# Fitting a nanobody to a DUF4325 domain

The target, a DUF4325 domain-containing protein from Planctomycetia, offers a site where helices and strands mix greasy side chains with charged and polar ones. A binder must cover the greasy surface without leaving polar groups buried and unpaired.

Target sequence: MTPIRVVELIGPVCVDPEDGAVLCQQTHTALAQGACAILDFSGVRTLTSSFLNSAVSCLFANFSVDALSQRLNWTGLDSTDEKLVHLVLKNAARYYNATPDQQAAILSASNRALED

Starting nanobody: EVQLQESGGGLVQAGGSLRLSCAASGRTSNVNVMGWFRQAPGKEREFVAEIFKNFDVTYYADSVKGRFTISRDNAKNTVYLQMNSLKPEDTAVYYCAARDVGAEEFGYWGQGTQVTVSS

Co-folded model of the target and the binder:
């Protein structure tokens, strides 16, 4: 299995949602071919939740949380960025499996935390 | 190579609780799943619980659902099995296990820790 080398695909600064969408499409292609997708972040210096949210969001259209939990992985992160990736994935899984009312509650809680 | 070390086993009375730990070391970056199996004397090793790196998804054997909880340390490389409402039939050697993404079977195993539940 050849990892997707994020620094080669995107560059060392992973902040823009449009760059996240590029990574998402590459990841989707690997998963659609029946492979596992390994995202290699070696060489990435800056990583944001905006990029990461965009990098995973399109996958939920075609893959269940169960399929993604089994077939998606990452490497090459320090402990701070690994925690960010875990948080983004956990929040995305919670959101996309939630009912519309629960989704609205999740968004309201997040907006209040940001305003504080 | 991945090394797994269990701890926390022991003797406990029925109805009691015990918490097992499994520390992973070595080349753990591709490890996608960690879990627990158990083997009672004269029986086949059976699945107990597992937790995936992504999404913190967990699965449990029916015999332990609602009584056992698997969790993962935020510092990574360590998983726990909280065992509540223990029964004598939970007596077994408990093994920590792990597998890499894409693997069909668990390829890394600990040496096991004995859990004994007395009546």

Every structure and binding effect here, however plausible, is computed rather than measured. Residues are numbered sequentially along each chain, not by an antibody scheme. Each mutant is built on, and compared with, the best design so far, called the template.

## 1. G102L

G102L likely disfavors complex formation. The binder's Gly102, in CDR3, only grazes target Cys36 and Gln70. Leucine may be too bulky here, but the mutant cannot be placed reliably, so its contacts are unknown.

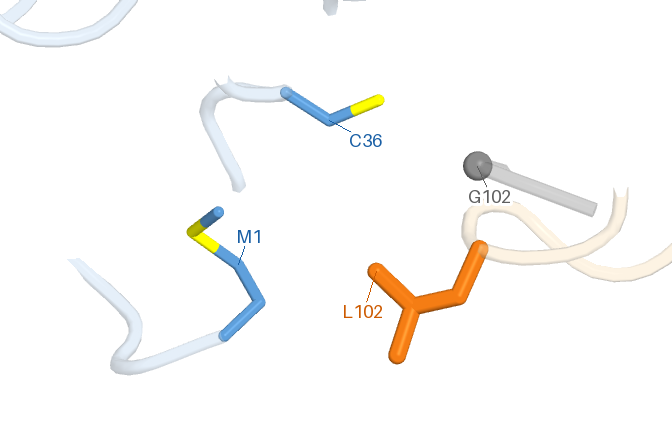
G102L laid onto the template's pose near Met1 and Cys36, with the old side chain gray, the new one orange and target residues blue. In every panel, a dashed line is a polar contact in that particular model; the text goes by what most predictions agree on, which may be fewer bonds.

## 2. N54W

Once N54W is introduced, the predicted interaction strengthens greatly. In CDR2, Asn54 hydrogen-bonds to the backbone of target Leu68 and Leu72. Tryptophan instead hydrogen-bonds to target Asn73 and lies against Trp74, Glu82, Val85, His86 and Leu89.

Its broad ring probably buries enough nonpolar surface to outweigh the lost bonds. Elsewhere, binder Lys53 lets go of target Trp74, and the binder's framework Asn74 gains a hydrogen bond to target His86. This mutant becomes the template.

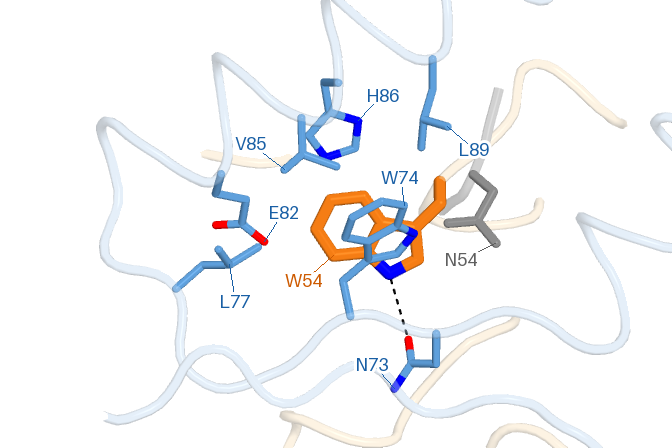
N54W among target Asn73, Trp74, Glu82, Val85, His86 and Leu89.

## 3. F52N

With F52N, the predicted hold is neither tighter nor looser. Phe52 in CDR2 rests against target Ser69 and Gln70, whereas asparagine touches Ser69 and hydrogen-bonds to its backbone. Binder Gly102 gains a backbone bond to target Gln70, while Lys53 loses a salt bridge to target Glu82. Gains and losses seem to cancel, and the template stays.

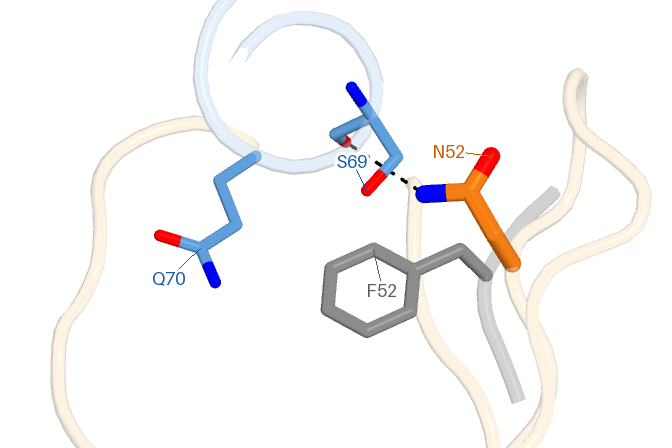
F52N beside target Ser69 and Gln70.

## 4. K53T

Once K53T is made, the binder is expected to grip more loosely than the template does. Lys53 in CDR2 forms a salt bridge with target Glu82. Threonine, short and neutral, merely brushes target His86, so the lost charge pair is a likely cause.

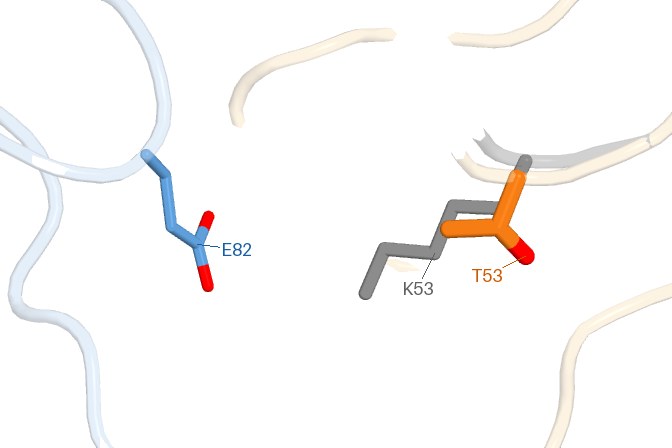
K53T near target Glu82.

## 5. K53Y

K53Y likely disfavors complex formation. Tyrosine reaches target Glu82 with a hydrogen bond and leans against His86. Reach alone appears insufficient, which suggests that lysine's positive charge matters. Lys53 stays.

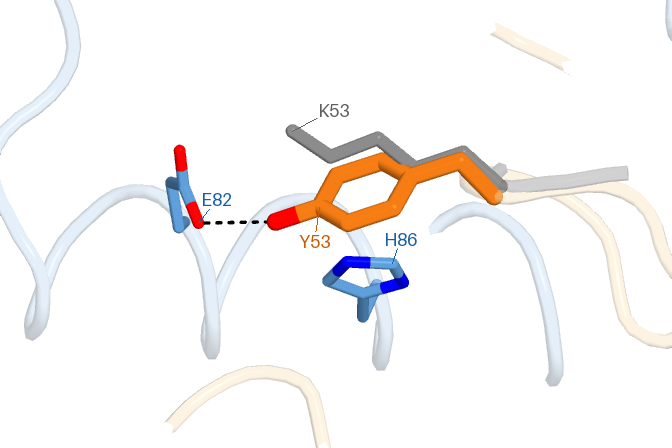
K53Y with target Glu82 and His86.

## 6. G102D

Once G102D is introduced, the modelled interaction weakens sharply. Where glycine scarcely meets the target, aspartate presses against Met1 and Cys36. These sulfur-containing side chains offer a carboxylate little compensation for shedding water, which may add to the cost of crowding.

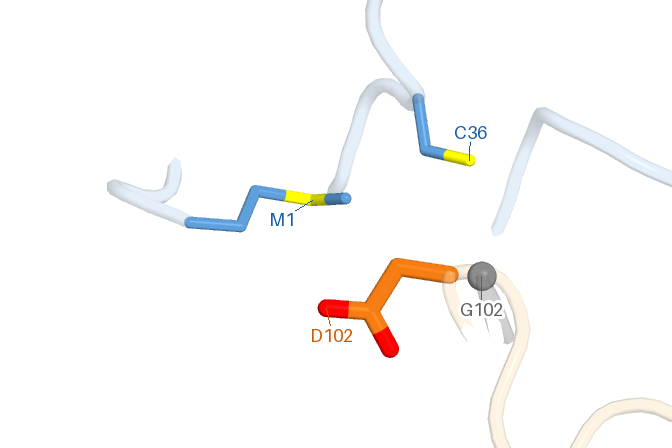
G102D beside target Met1 and Cys36.

## 7. W54V

With W54V, the predicted hold is far looser. Valine touches only target Leu72 and Trp74, giving up tryptophan's bond to Asn73 and its reach across the helix from Glu82 to Leu89. Binder Asn30 and Lys53 regain hydrogen bonds, apparently without making up the loss. Being hydrophobic seems insufficient here without size.

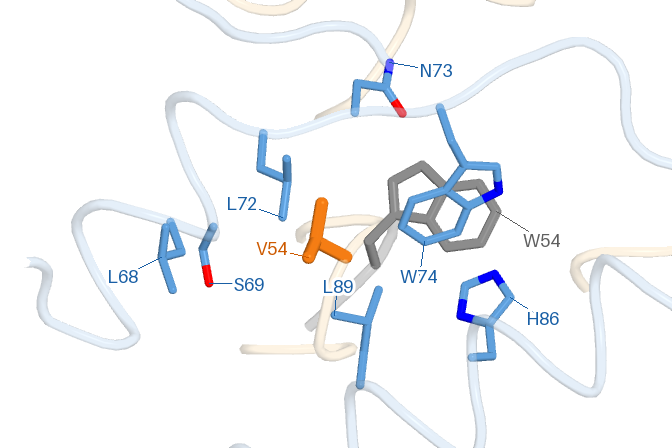
W54V near target Leu72, Asn73, Trp74, His86 and Leu89.

## 8. G102A

Once G102A is made, the binder is expected to grip more loosely than the template does. The added methyl group contacts target Cys36 more fully than glycine does, so the contacts do not explain the decline. The loop may need a backbone shape that glycine adopts most easily.

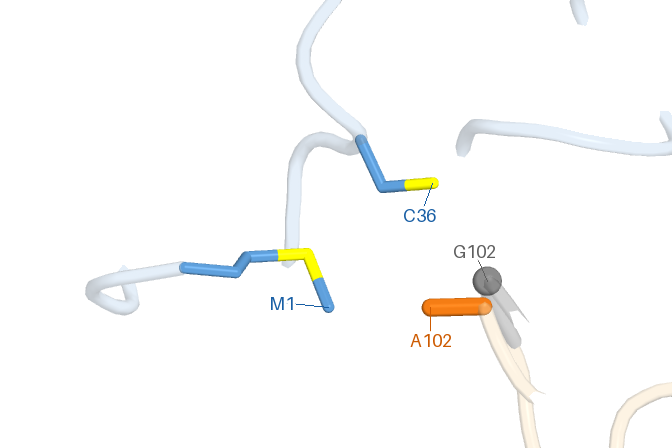
G102A near target Met1 and Cys36.

## 9. N32I

N32I likely favors complex formation. In CDR1, Asn32 hydrogen-bonds to the backbone of target Ser69. Isoleucine instead nestles against target Gln70 and Asn73, and binder Asn30 gains a hydrogen bond to Asn73. Polar residues also have surface to bury, and a branched hydrocarbon may cover it well. This mutant becomes the template.

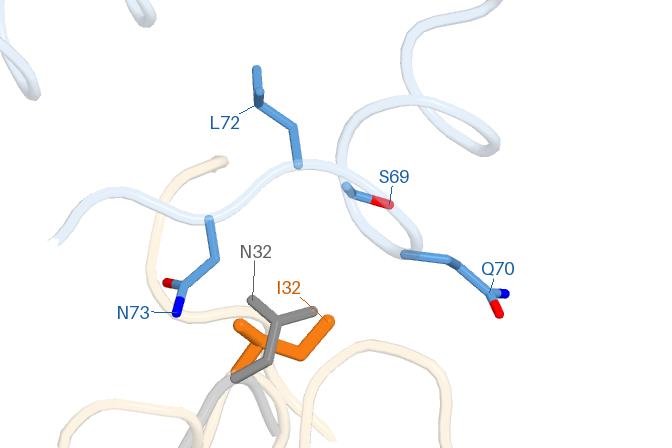
N32I beside target Ser69, Gln70 and Asn73.

## 10. G102A with Ile32 in place

Once G102A is introduced into this template, the predicted interaction weakens. Alanine only skims target Met1 and Cys36, and binder Asn30 loses its bond to target Asn73. Every replacement tried has fared worse than glycine, consistent with a need for little bulk or a flexible backbone.

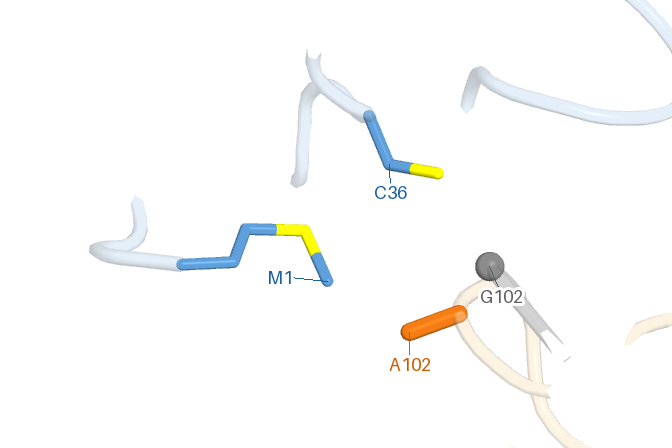
G102A near target Met1 and Cys36.

## 11. W54F and R99K

With W54F and R99K together, the predicted hold is far looser. Phenylalanine keeps target Trp74, Glu82 and Val85 and adds Leu77, but loses His86 and Leu89 and cannot hydrogen-bond to Asn73. In CDR3, Arg99 grazes target Gln70, while lysine finds no lasting partner. The smaller ring is a plausible cause, but the two effects cannot be separated.

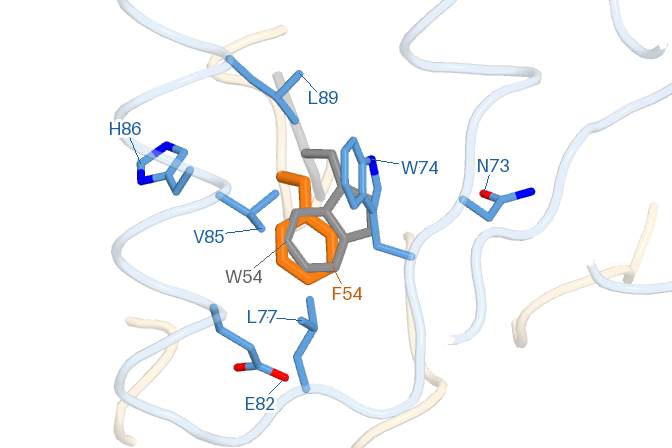
W54F among target Asn73, Trp74, Leu77, Glu82, Val85, His86 and Leu89.

## 12. V101Y

Once V101Y is made, the binder is expected to grip far more loosely than the template does. Val101 in CDR3 sits against target Cys36, Ile38, Arg71 and Asn73. Tyrosine adds Met1 and Leu72 and hydrogen-bonds to the backbone of Ala37 and Arg71.

However, binder Ser29, Asn30 and Ile32 all lose contact with target Asn73. The ring may push CDR1 away, so local gains can carry a cost elsewhere.

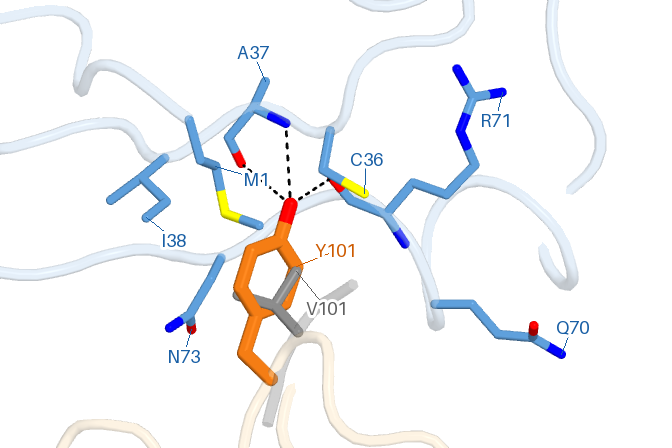
V101Y among target Met1, Cys36, Ala37, Ile38, Arg71 and Asn73.

## 13. F55E

F55E likely disfavors complex formation, and by a wide margin. Phe55 in CDR2 fits against target Phe60, Leu68, Ser69 and Leu89. Burying a charge in this largely greasy patch should be costly, although the mutant's position is too uncertain to confirm that explanation.

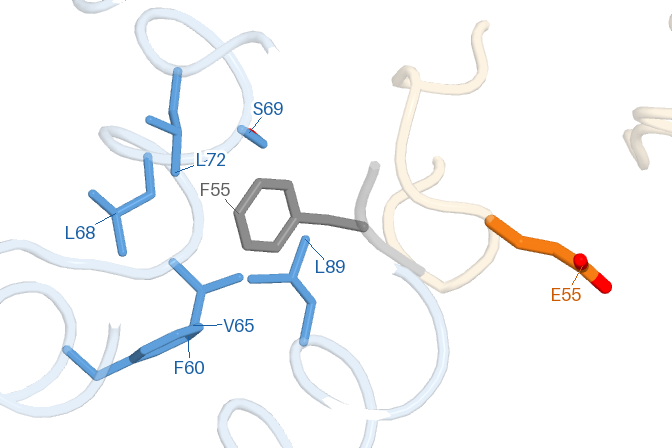
F55E laid onto the template's pose near target Phe60, Leu68, Ser69 and Leu89.

## 14. V33S and V101I

Once V33S and V101I are introduced, the predicted interaction strengthens. Position 33 in CDR1 makes no persistent target contact with either side chain. Ile101 keeps valine's partners and adds target Leu72, although binder Asn30 loses its bond to Asn73 and Ile32 leaves Gln70.

Isoleucine may fill the space without tyrosine's crowding, but serine could contribute indirectly, so neither earns the credit alone. Both enter the template.

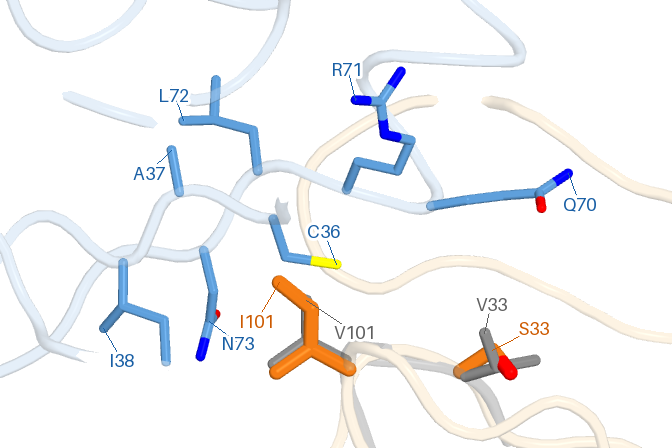
V101I and V33S, with target Cys36, Ile38, Arg71, Leu72 and Asn73.

## 15. I32S

With I32S, the predicted hold is far looser. Ile32 lies against target Asn73, whereas serine keeps no stable contact. Small packing gains at binder Trp54 and Val57 do not appear to compensate. As with the asparagine comparison, nonpolar bulk seems useful here.

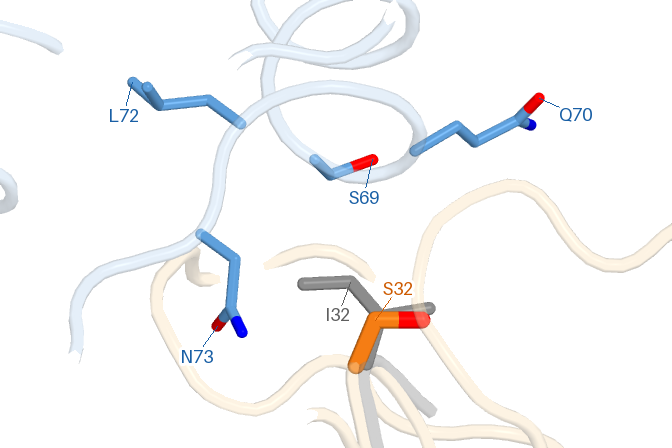
I32S near target Gln70 and Asn73.

## 16. F52E

Once F52E is made, the binder is expected to grip far more loosely than the template does. Phe52 covers target Ser69 and Gln70, but the glutamate mutant has no trustworthy placement. Since neutral asparagine is tolerated in an earlier template, charge is a likelier problem than the missing ring, perhaps through repulsion from target Asp66.

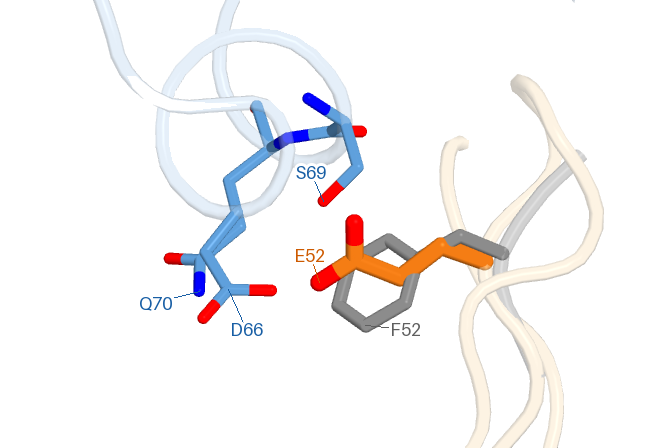
F52E laid onto the template's pose near target Asp66, Ser69 and Gln70.

## 17. N30Q

N30Q likely leaves complex formation unaffected. Asn30 in CDR1 lightly touches target Ile38, Asn73 and Thr75, and the longer glutamine hydrogen-bonds to Asn73. Such a bond may do little more than replace one with water. The template stays.

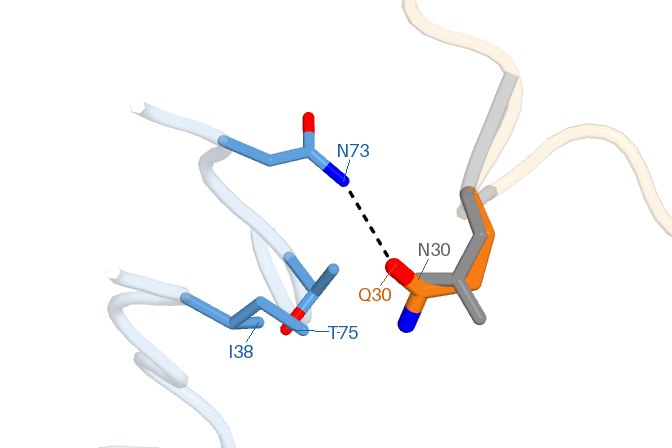
N30Q near target Ile38, Asn73 and Thr75.

## What this target wants from a binder

The best design carries N32I, V33S, N54W and V101I. Its modelled interface is confident, and it is predicted to bind far better than the starting nanobody.

Final sequence: EVQLQESGGGLVQAGGSLRLSCAASGRTSNVISMGWFRQAPGKEREFVAEIFKWFDVTYYADSVKGRFTISRDNAKNTVYLQMNSLKPEDTAVYYCAARDIGAEEFGYWGQGTQVTVSS

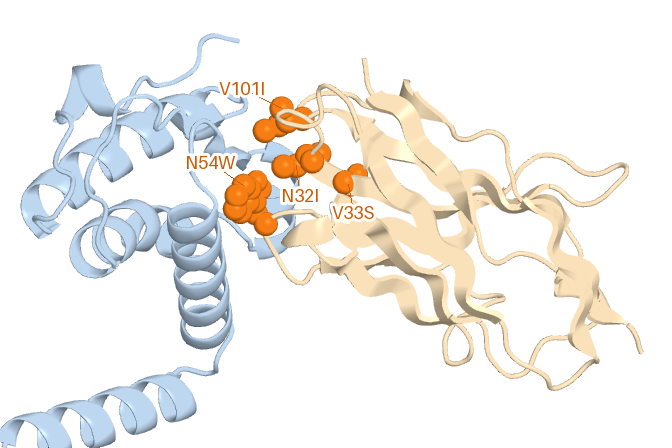
The final complex, with the target pale blue, the binder pale orange and side chains that differ from the start as orange spheres.

The predictions favor an aromatic core in CDR2. Binder Trp54 spans target Trp74 and the helix from Glu82 to Leu89 while hydrogen-bonding to Asn73, and Phe55 covers the greasy patch around target Phe60, Leu68 and Leu89.

They also favor medium-sized, branched hydrocarbons around target Asn73: Ile32, and Ile101 (tested only with Ser33), which also reaches target Cys36 and Ile38. Position 52 accepts phenylalanine or asparagine. Lysine is preferred at 53, though its salt bridge to target Glu82 is not a steady feature of the final model.

The changes to avoid, on these predictions, are negative charge at binder positions 52, 55 or 102, a small side chain at 32 or 54, tyrosine at 101, and probably any replacement of Gly102.